# Design review: a minibinder against the galactitol-specific PTS IIB component

The binder covers a surface formed by a glycine-rich loop near the target's N-terminus, the helix that follows it, and a neighbouring patch of aliphatic and threonine side chains. The target is the galactitol-specific IIB component of a phosphotransferase system (PTS) from Lactobacillales. All structures and effects on binding described here are computed, and none has been tested by experiment.

Target sequence: MKTLMIVCGSGIATSTLAEGKIKSYLEDKGLASQVKMMKGNIAEQVNHVDDYDAFVSTTIVPENIRDHVISGVPLLTGVNQDKVFEQIVEKLDLK

Starting binder sequence: SEELLRAAQALAEAADRAAERGSDDDRREFLHAYYAVKRMPGEEYRGLKRTADELFRIVFFPQ

Here is the predicted structure of the unmutated complex.
């Protein structure tokens, strides 16, 4: 079981939207049972990036964690969404 | 484009605040960002306009 944390700026509105898109993709590929998805906000999770197997953000993150965070902004714009899904599958090593 | 990315981030931040706190000011800020997105011309904004409509439902019609 792999862990995926999805964060946004405050609250959970855009992380909920991103979660739904990621869940739909994983279900379509038969991978959803391998992933535990969790939601939060960046203030809560900024110091806990390494606690998860993958970390996705719909908001700007501090530079010091940026290399460890997958941008979820393509899920908001609808442009290059497949790159987000590919990064998640690769980072989680899903089979 | 830089404008598309900036608009997406502004919309997302306003939606997150409005959904969390729900104050009248937060909702007005979200609506401002929402209509700003809906007015943008061009095909590149089509996906963001759909996202704006989805966020509108989350902010005003939470389940």
């Amino acid at each position: 079981m792999k862990t995926l944390m999805i964060v946004c700026g405050s609250g959970i509105a855009t992380s909920t939207l991103a979660e739904g898109k990621i869940k739909s993709y994983l279900e379509d590929k038969g991978l959803a049972s391998q992933v535990k998805m969790m939601k939060g906000n960046i203030a809560e999770q900024v110091n806990h990036v390494d606690d998860y197997d993958a970390f996705v953000s719909t908001t700007i993150v501090p530079e010091n964690i940026r290399d460890h965070v997958i941008s979820g902004v393509p899920l908001l714009t609808g442009v290059n969404q497949d790159k987000v899904f590919e990064q998640i599958v690769e980072k989680l090593d899903l089979k | 484009s830089e404008e598309l990315l900036r608009a997406a981030q502004a919309l997302a931040e306003a939606a997150d605040r409005a959904a969390e706190r729900g104050s009248d000011d937060d909702r007005r800020e979200f609506l401002h960002a929402y209509y700003a997105v809906k007015r943008m011309p061009g095909e590149e904004y089509r996906g963001l306009k759909r996202t704006a409509d989805e966020l509108f439902r989350i902010v005003f019609f939470p389940q």

The 63-residue binder meets the target mainly through helices 1 and 3. In helix 1, D16 sits at the target loop running from C8 toward T14, while L4 and Q9 touch target T77 and I60, respectively. In helix 3, L48 and T51 hydrogen-bond to the backbone of target T77 and L76, and E54, L55 and I58 lie along the target helix bearing A13, T14 and L17.

Every substitution is in the binder. Each variant is built on, and compared with, the incumbent, meaning the best design so far.

## D16A

D16A, in helix 1, reduces predicted binding. The aspartate hydrogen-bonds to the backbone of target G9, A13 and T14 and to the T14 side chain, whereas the alanine variant cannot be placed reliably. A carboxylate suits the exposed backbone amides at the start of a helix, so losing it is the likely cause. The starting design remains the incumbent.

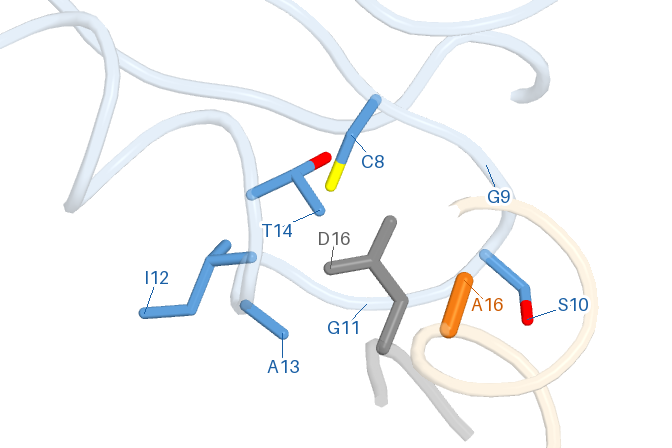
D16A beside target residues C8 through T14, with the old side chain gray, the new one orange and the target's residues blue. Throughout, dashed lines are the polar contacts of just the one model drawn; the text counts only contacts that most of the models share.

## A12G and D24P

With A12G in helix 1 and D24P in helix 2, the modelled interface improves. Binder A12 rests against target T14, which glycine only grazes, and position 24 makes no lasting contact in either form. Binder A19 and T51 gain contacts with target I12 and L17, respectively, while binder E20 lets go of target G11. Removing a methyl group may let the binder settle differently, and proline may suit the start of helix 2, but their effects are not separated. Both are carried forward.

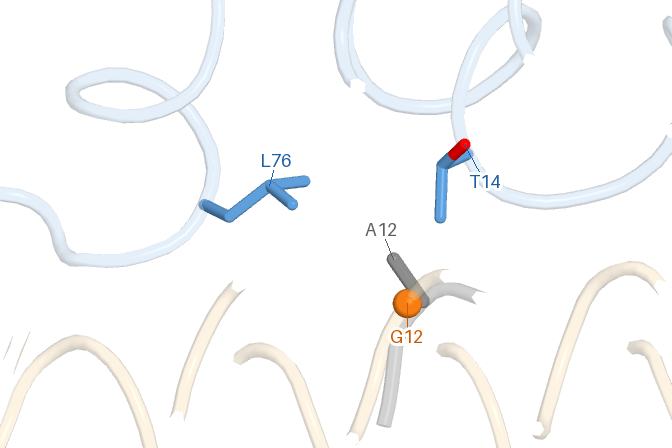
A12G with target T14 and L76.

## Q9L, R21L, S23R and I58M

Combining Q9L, R21L, S23R and I58M greatly reduces predicted binding. In the incumbent, Q9 touches target V73 and I58 touches target A13, while loop residues R21 and S23 have no steady partner on the target. The variant has no dependable binding pose, so an interface problem cannot be told apart from a disturbed loop. The set is dropped.

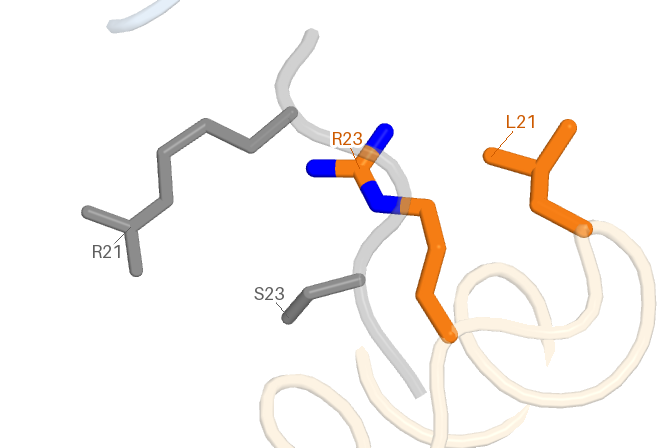
S23R and R21L, with the variant laid onto the earlier design's pose and no target residue close enough to draw.

## D16K and L48K

The modelled interface deteriorates sharply with D16K and L48K. Lysine at 16 puts a long cationic side chain where aspartate accepts hydrogen bonds from the target loop. Lysine at 48 could in principle keep the backbone bond to target T77, but replaces the leucine packed against it. No convincing complex forms. The charge reversal is a plausible cause, given D16A, though either substitution may contribute. Neither is kept.

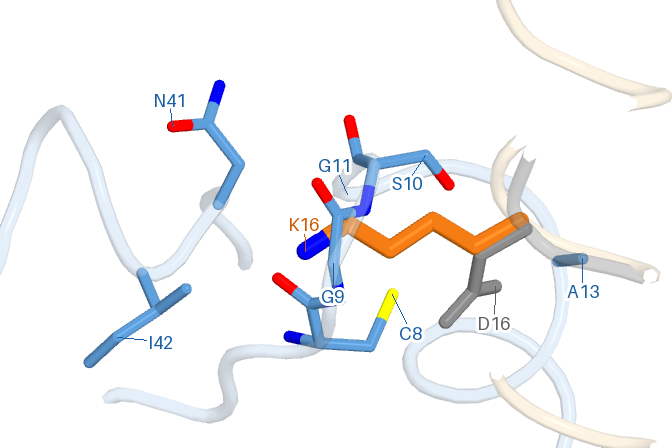
D16K laid onto the earlier design's pose, near target C8 through G11, A13, N41 and I42.

## D26E

D26E leaves predicted binding essentially unchanged. This helix 2 position keeps its charge and gains a methylene, and neither side chain engages the target consistently. The incumbent stands.

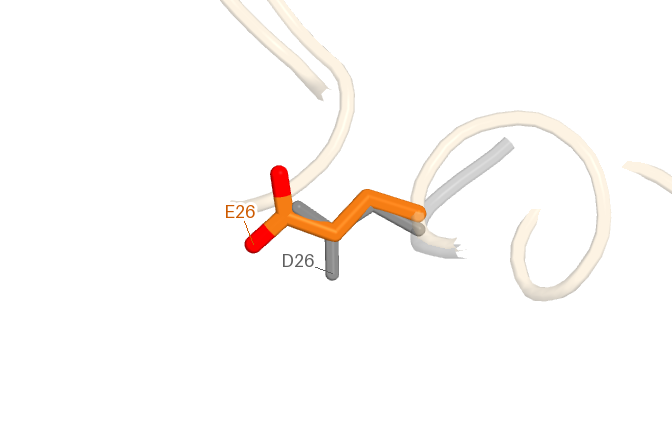
D26E, with no target residue near enough to show.

## E20Q and L55P

Predicted binding is far lower with E20Q and L55P. Binder E20, in the loop, touches target S10, and L55 covers target A13, T14 and L17; the variant's placement is uncertain. Proline removes much of that nonpolar cover and lacks the amide hydrogen needed within helix 3. That makes it the likelier cause, although E20Q is not tested separately. Both are discarded.

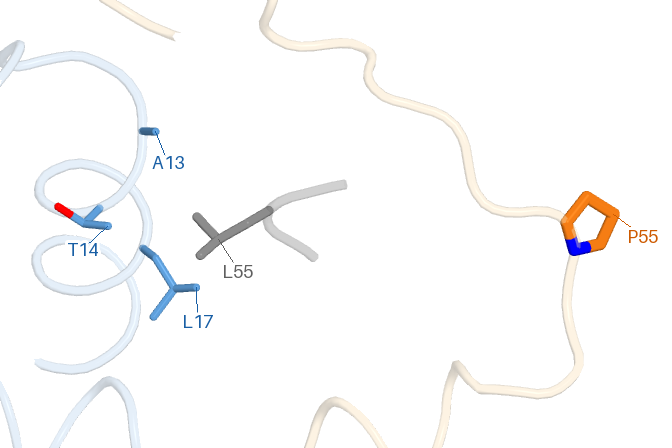
L55P superimposed on the earlier design's pose, facing target A13, T14 and L17.

## A8M and E44D

A8M in helix 1 and E44D in helix 3 together reduce predicted binding substantially. Methionine packs against target V73, L76 and T77, which alanine only brushes, and position 44 loses a marginal contact with target V79. Farther along, binder D16 shifts its packing from target S10 to G11, and binder A19 and E20 lose target I12 and S10. Extra bulk may displace helix 1 at the loop, though the pair leaves this unproven. The incumbent is retained.

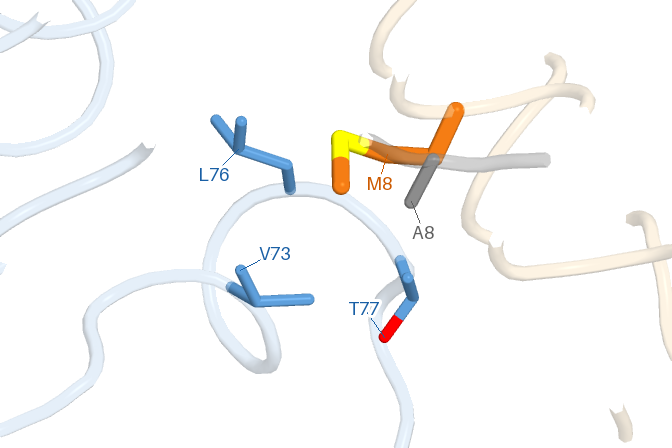
A8M with target V73, L76 and T77.

## A36D

Predicted binding is about the same with A36D. Neither alanine nor aspartate at this helix 2 site has a steady target contact, which probably explains why the added charge is tolerated. It is not adopted.

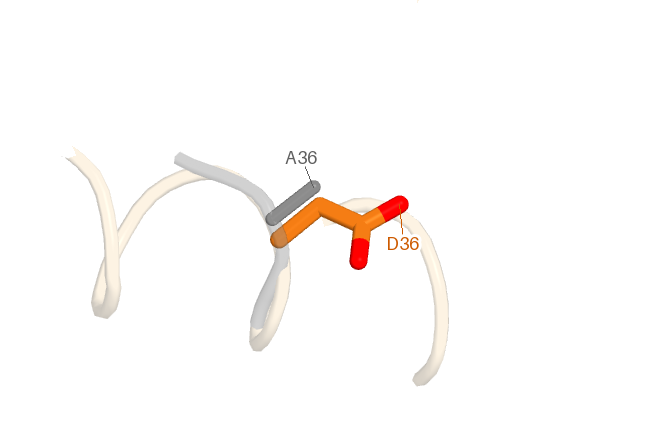
A36D, with no target residue within drawing range.

## L4Y and L55K

With L4Y and L55K, the modelled interface deteriorates severely. Binder L4 lies against target T77 and V79, and L55 against target A13, T14 and L17, but the variant finds no reliable pose. Lysine would bring a charge onto a largely nonpolar patch, and tyrosine may fit poorly at the edge. Either could matter, and both are dropped.

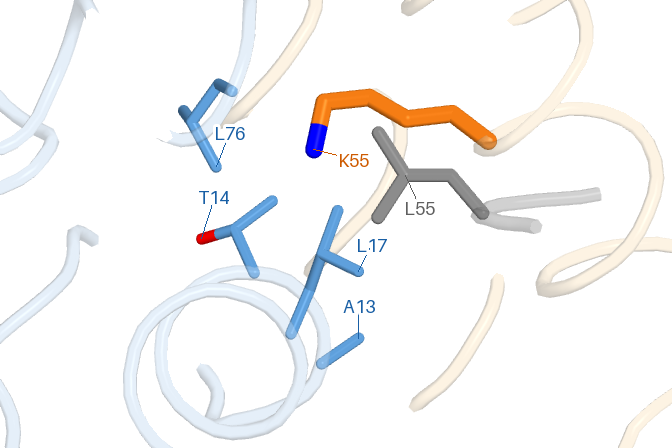
L55K with target A13, T14, L17 and L76.

## E13F and L48S

E13F in helix 1, paired with L48S in helix 3, reduces predicted binding. Phenylalanine gives up the glutamate's hydrogen bond to target T59 and gains no stable contact. Serine still bonds to the backbone of target T77 but loses the leucine's packing. Binder T51 trades its bond to the target L76 backbone for one to target K21, among other shifts. The new contacts apparently fail to offset the losses, and the incumbent stays.

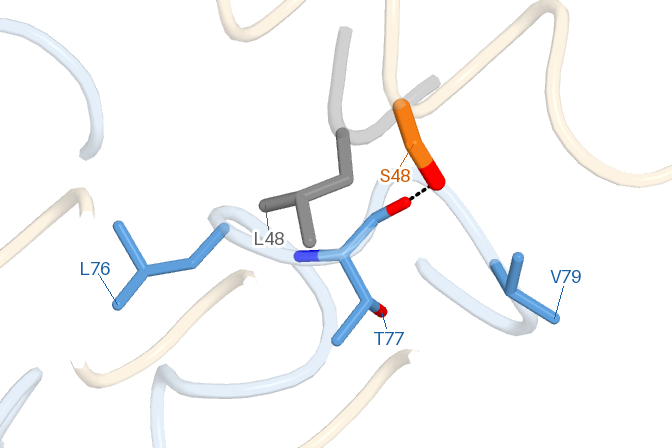
L48S beside target L76, T77 and V79.

## D25E and R39N

D25E and R39N make no appreciable difference to predicted binding. Both sit in helix 2 without persistent target contacts. Binder L4 loses its packing against target V79, which suggests that this contact is dispensable. The pair is not carried forward.

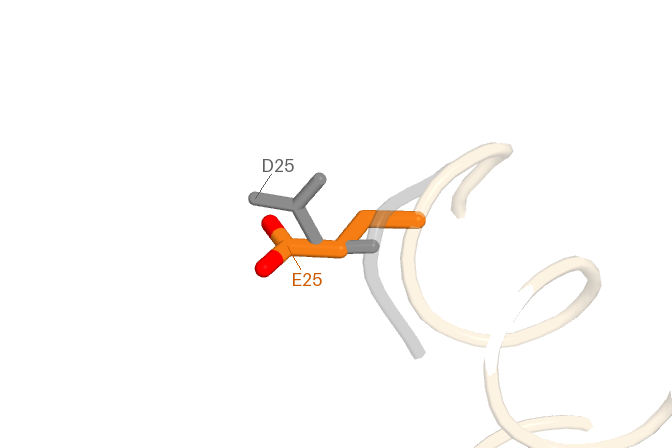
D25E, with no target residue close enough to appear.

## Q9L

On its own, Q9L improves predicted binding. Glutamine at this helix 1 position touches target V73, whereas leucine packs against target T59 and I60. An aliphatic side chain plausibly suits these neighbours because it covers them without burying a polar amide. The earlier loss with Q9L therefore probably arises from its companion substitutions or their combination. This variant becomes the incumbent.

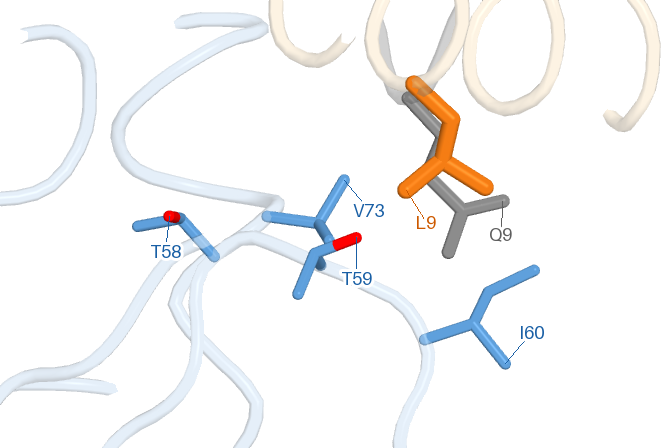
Q9L with target T58, T59, I60 and V73.

## D26E and E44A

The modelled interface improves with D26E and E44A. Position 26 still has no steady contact, and alanine at 44 gives up a glancing one with target V79. Binder I58 gains target L17, while binder L9, E20 and T51 lose target T59, S10 and L17, respectively. D26E alone is neutral in an earlier background, which points toward E44A, but the contacts offer no clear mechanism. Both substitutions are kept.

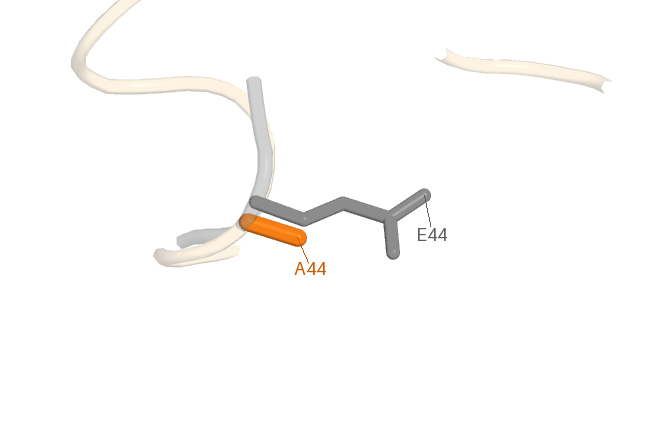
E44A, with no target residue near enough to draw.

## R17Q and L55N

R17Q with L55N strongly reduces predicted binding. Binder R17, in helix 1, only skims target S10, whereas L55 is seated on target A13, T14 and L17. The variant cannot be positioned with confidence. Replacing leucine with a polar amide probably sacrifices hydrophobic packing, although R17Q may share the blame. The incumbent holds.

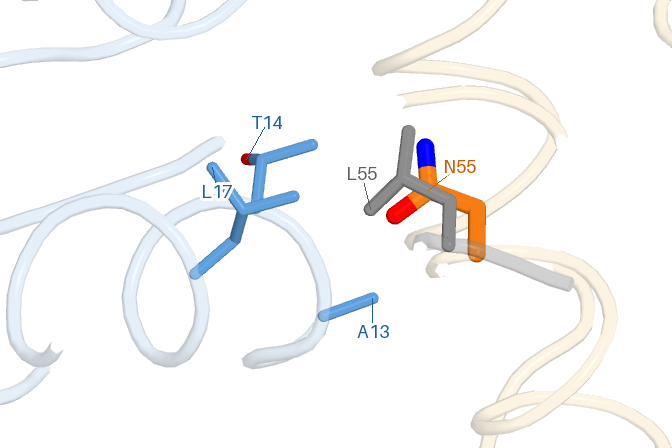
L55N opposite target A13, T14 and L17.

## L9N, E54Y, L55H and I58Y

Together, L9N, E54Y, L55H and I58Y cause a large reduction in predicted binding. Binder L9 contacts target I60 and V73, and the three helix 3 residues collectively cover target A13, T14, T16 and L17. No trustworthy pose remains. Added polarity at 9 and crowding by three rings on helix 3 are both reasonable explanations. None of the four is retained.

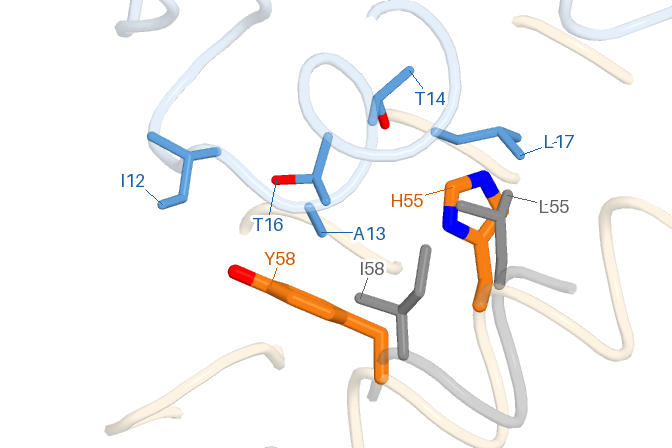
L55H and I58Y with target I12, A13, T14, T16 and L17.

## E3P, L5I, D25E and E43P

Predicted binding is improved by E3P, L5I, D25E and E43P. Only position 5 touches the target, and isoleucine meets target V73 more lightly than leucine does, so the contacts do not explain the gain. Prolines near the starts of helices 1 and 3 might help set the binder's shape, but no single substitution can be credited. All four enter the incumbent.

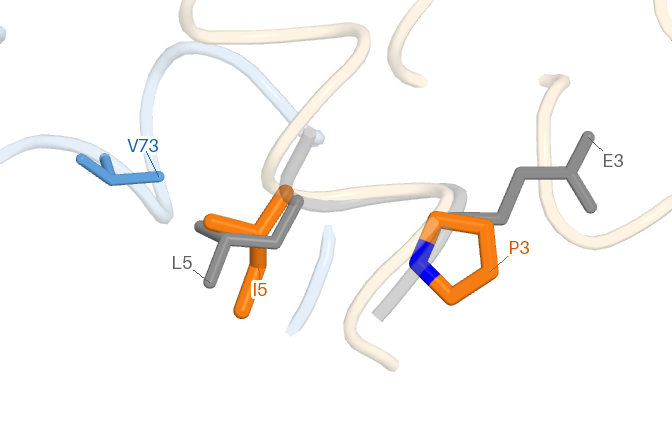
L5I and E3P with target V73.

## L9I, D16P, R17M and T51S

The modelled interface deteriorates greatly under L9I, D16P, R17M and T51S. Binder I9 keeps target I60 and adds V73, M17 packs against target S10, and S51 preserves the bond to the target L76 backbone. Proline at 16 still touches the target loop but makes none of the aspartate's hydrogen bonds, and binder L55 loses target A13 and T14. These losses seem to outweigh new bonds from binder G12 and E13 to target T14 and T59. The set is rejected.

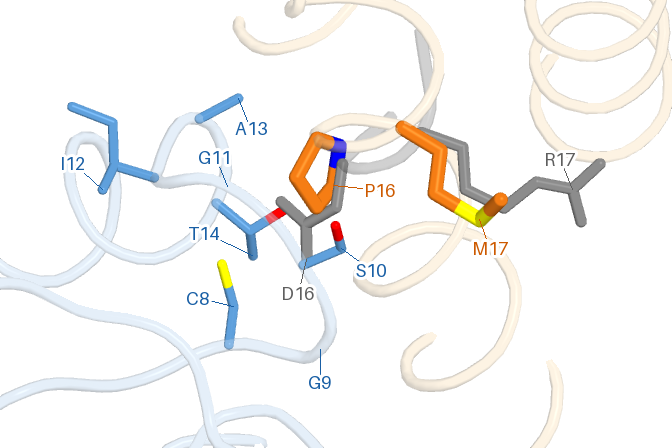
D16P and R17M alongside target C8 through T14.

## G12T and I58F

G12T and I58F leave predicted binding much reduced. Threonine in helix 1 presses against target T14 and L76, where glycine makes little contact. Phenylalanine in helix 3 keeps target A13 but loses the isoleucine's contacts with target T16 and L17. Crowding at 12, a poor ring fit at 58, or both could be responsible. Neither is adopted.

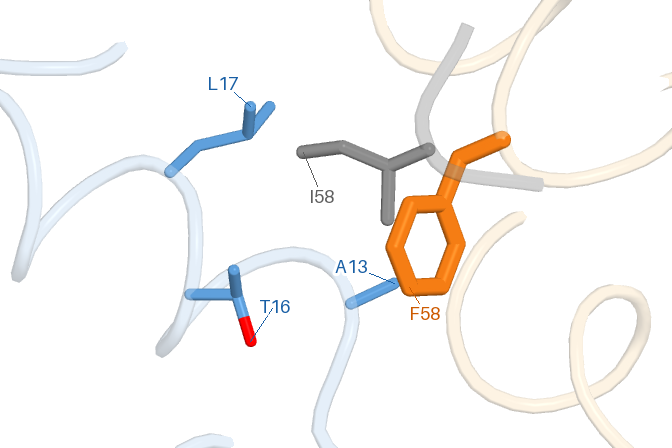
I58F with target A13, T16 and L17.

## G47S

With G47S in helix 3, predicted binding is effectively unchanged. Glycine just reaches target L76 through G78, whereas serine bonds to the backbone of target T77 and packs against target G78. Binder A8 and A19 also gain contacts. The new hydrogen bond may merely replace one to water, and the incumbent keeps G47.

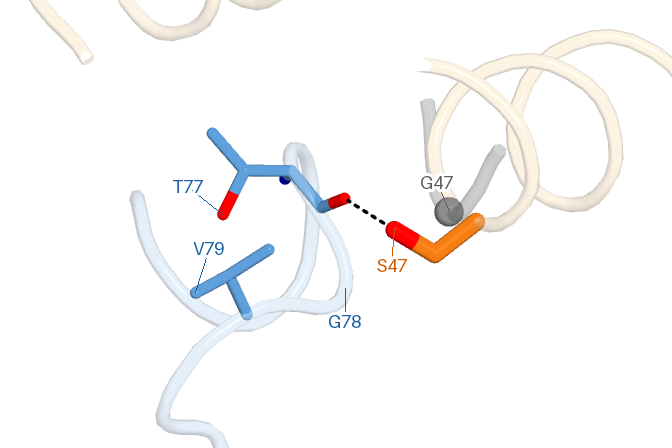
G47S next to target T77, G78 and V79.

## The resulting design

The best design carries E3P, L5I, Q9L, A12G, D24P, D25E, D26E, E43P and E44A. Its predicted binding is greatly improved over the start, and its interface is modelled with confidence.

Final binder sequence: SEPLIRAALALGEAADRAAERGSPEERREFLHAYYAVKRMPGPAYRGLKRTADELFRIVFFPQ

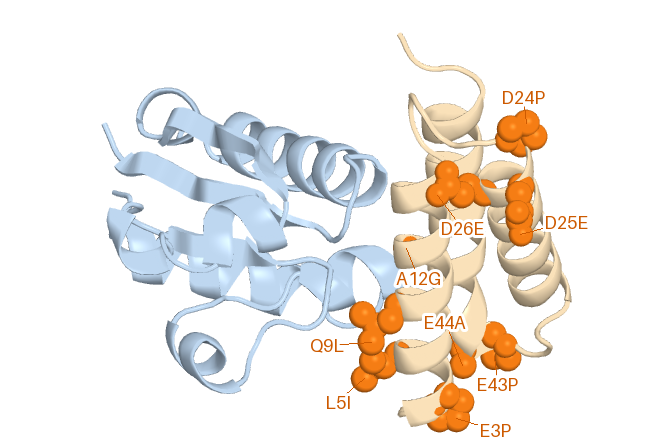
The whole final complex, with the target pale blue, the binder pale orange and side chains that differ from the start shown as orange spheres.

## What this target wants from a binder

The predictions favor a polar anchor flanked by aliphatic packing. The anchor is binder D16, hydrogen-bonded to target G9, A13 and T14. Alanine alone weakens predicted binding there, and variants containing lysine or proline also fare poorly.

Around it, the models favor binder L9 against target I60, L55 against target A13, T14 and L17, and I58 against target A13, T16 and L17. Only the benefit of L9 is isolated; every replacement at 55 or 58 accompanies a large loss, but always with other substitutions. Binder L48 and T51 hold the backbone of target T77 and L76, while binder L4, E20 and E54 complete the rim at target T77, I12 and L17.

On this evidence, keep binder positions 8 and 12 small, and avoid losing the carboxylate at 16, placing polar residues or proline at 55, or putting rings at 58. The helix 2 sites at 24, 25, 26, 36 and 39 tolerate the changes tried. Extra contacts alone do not reliably improve predicted binding, so the predictions favor changes that leave the aspartate anchor and the aliphatic face in place.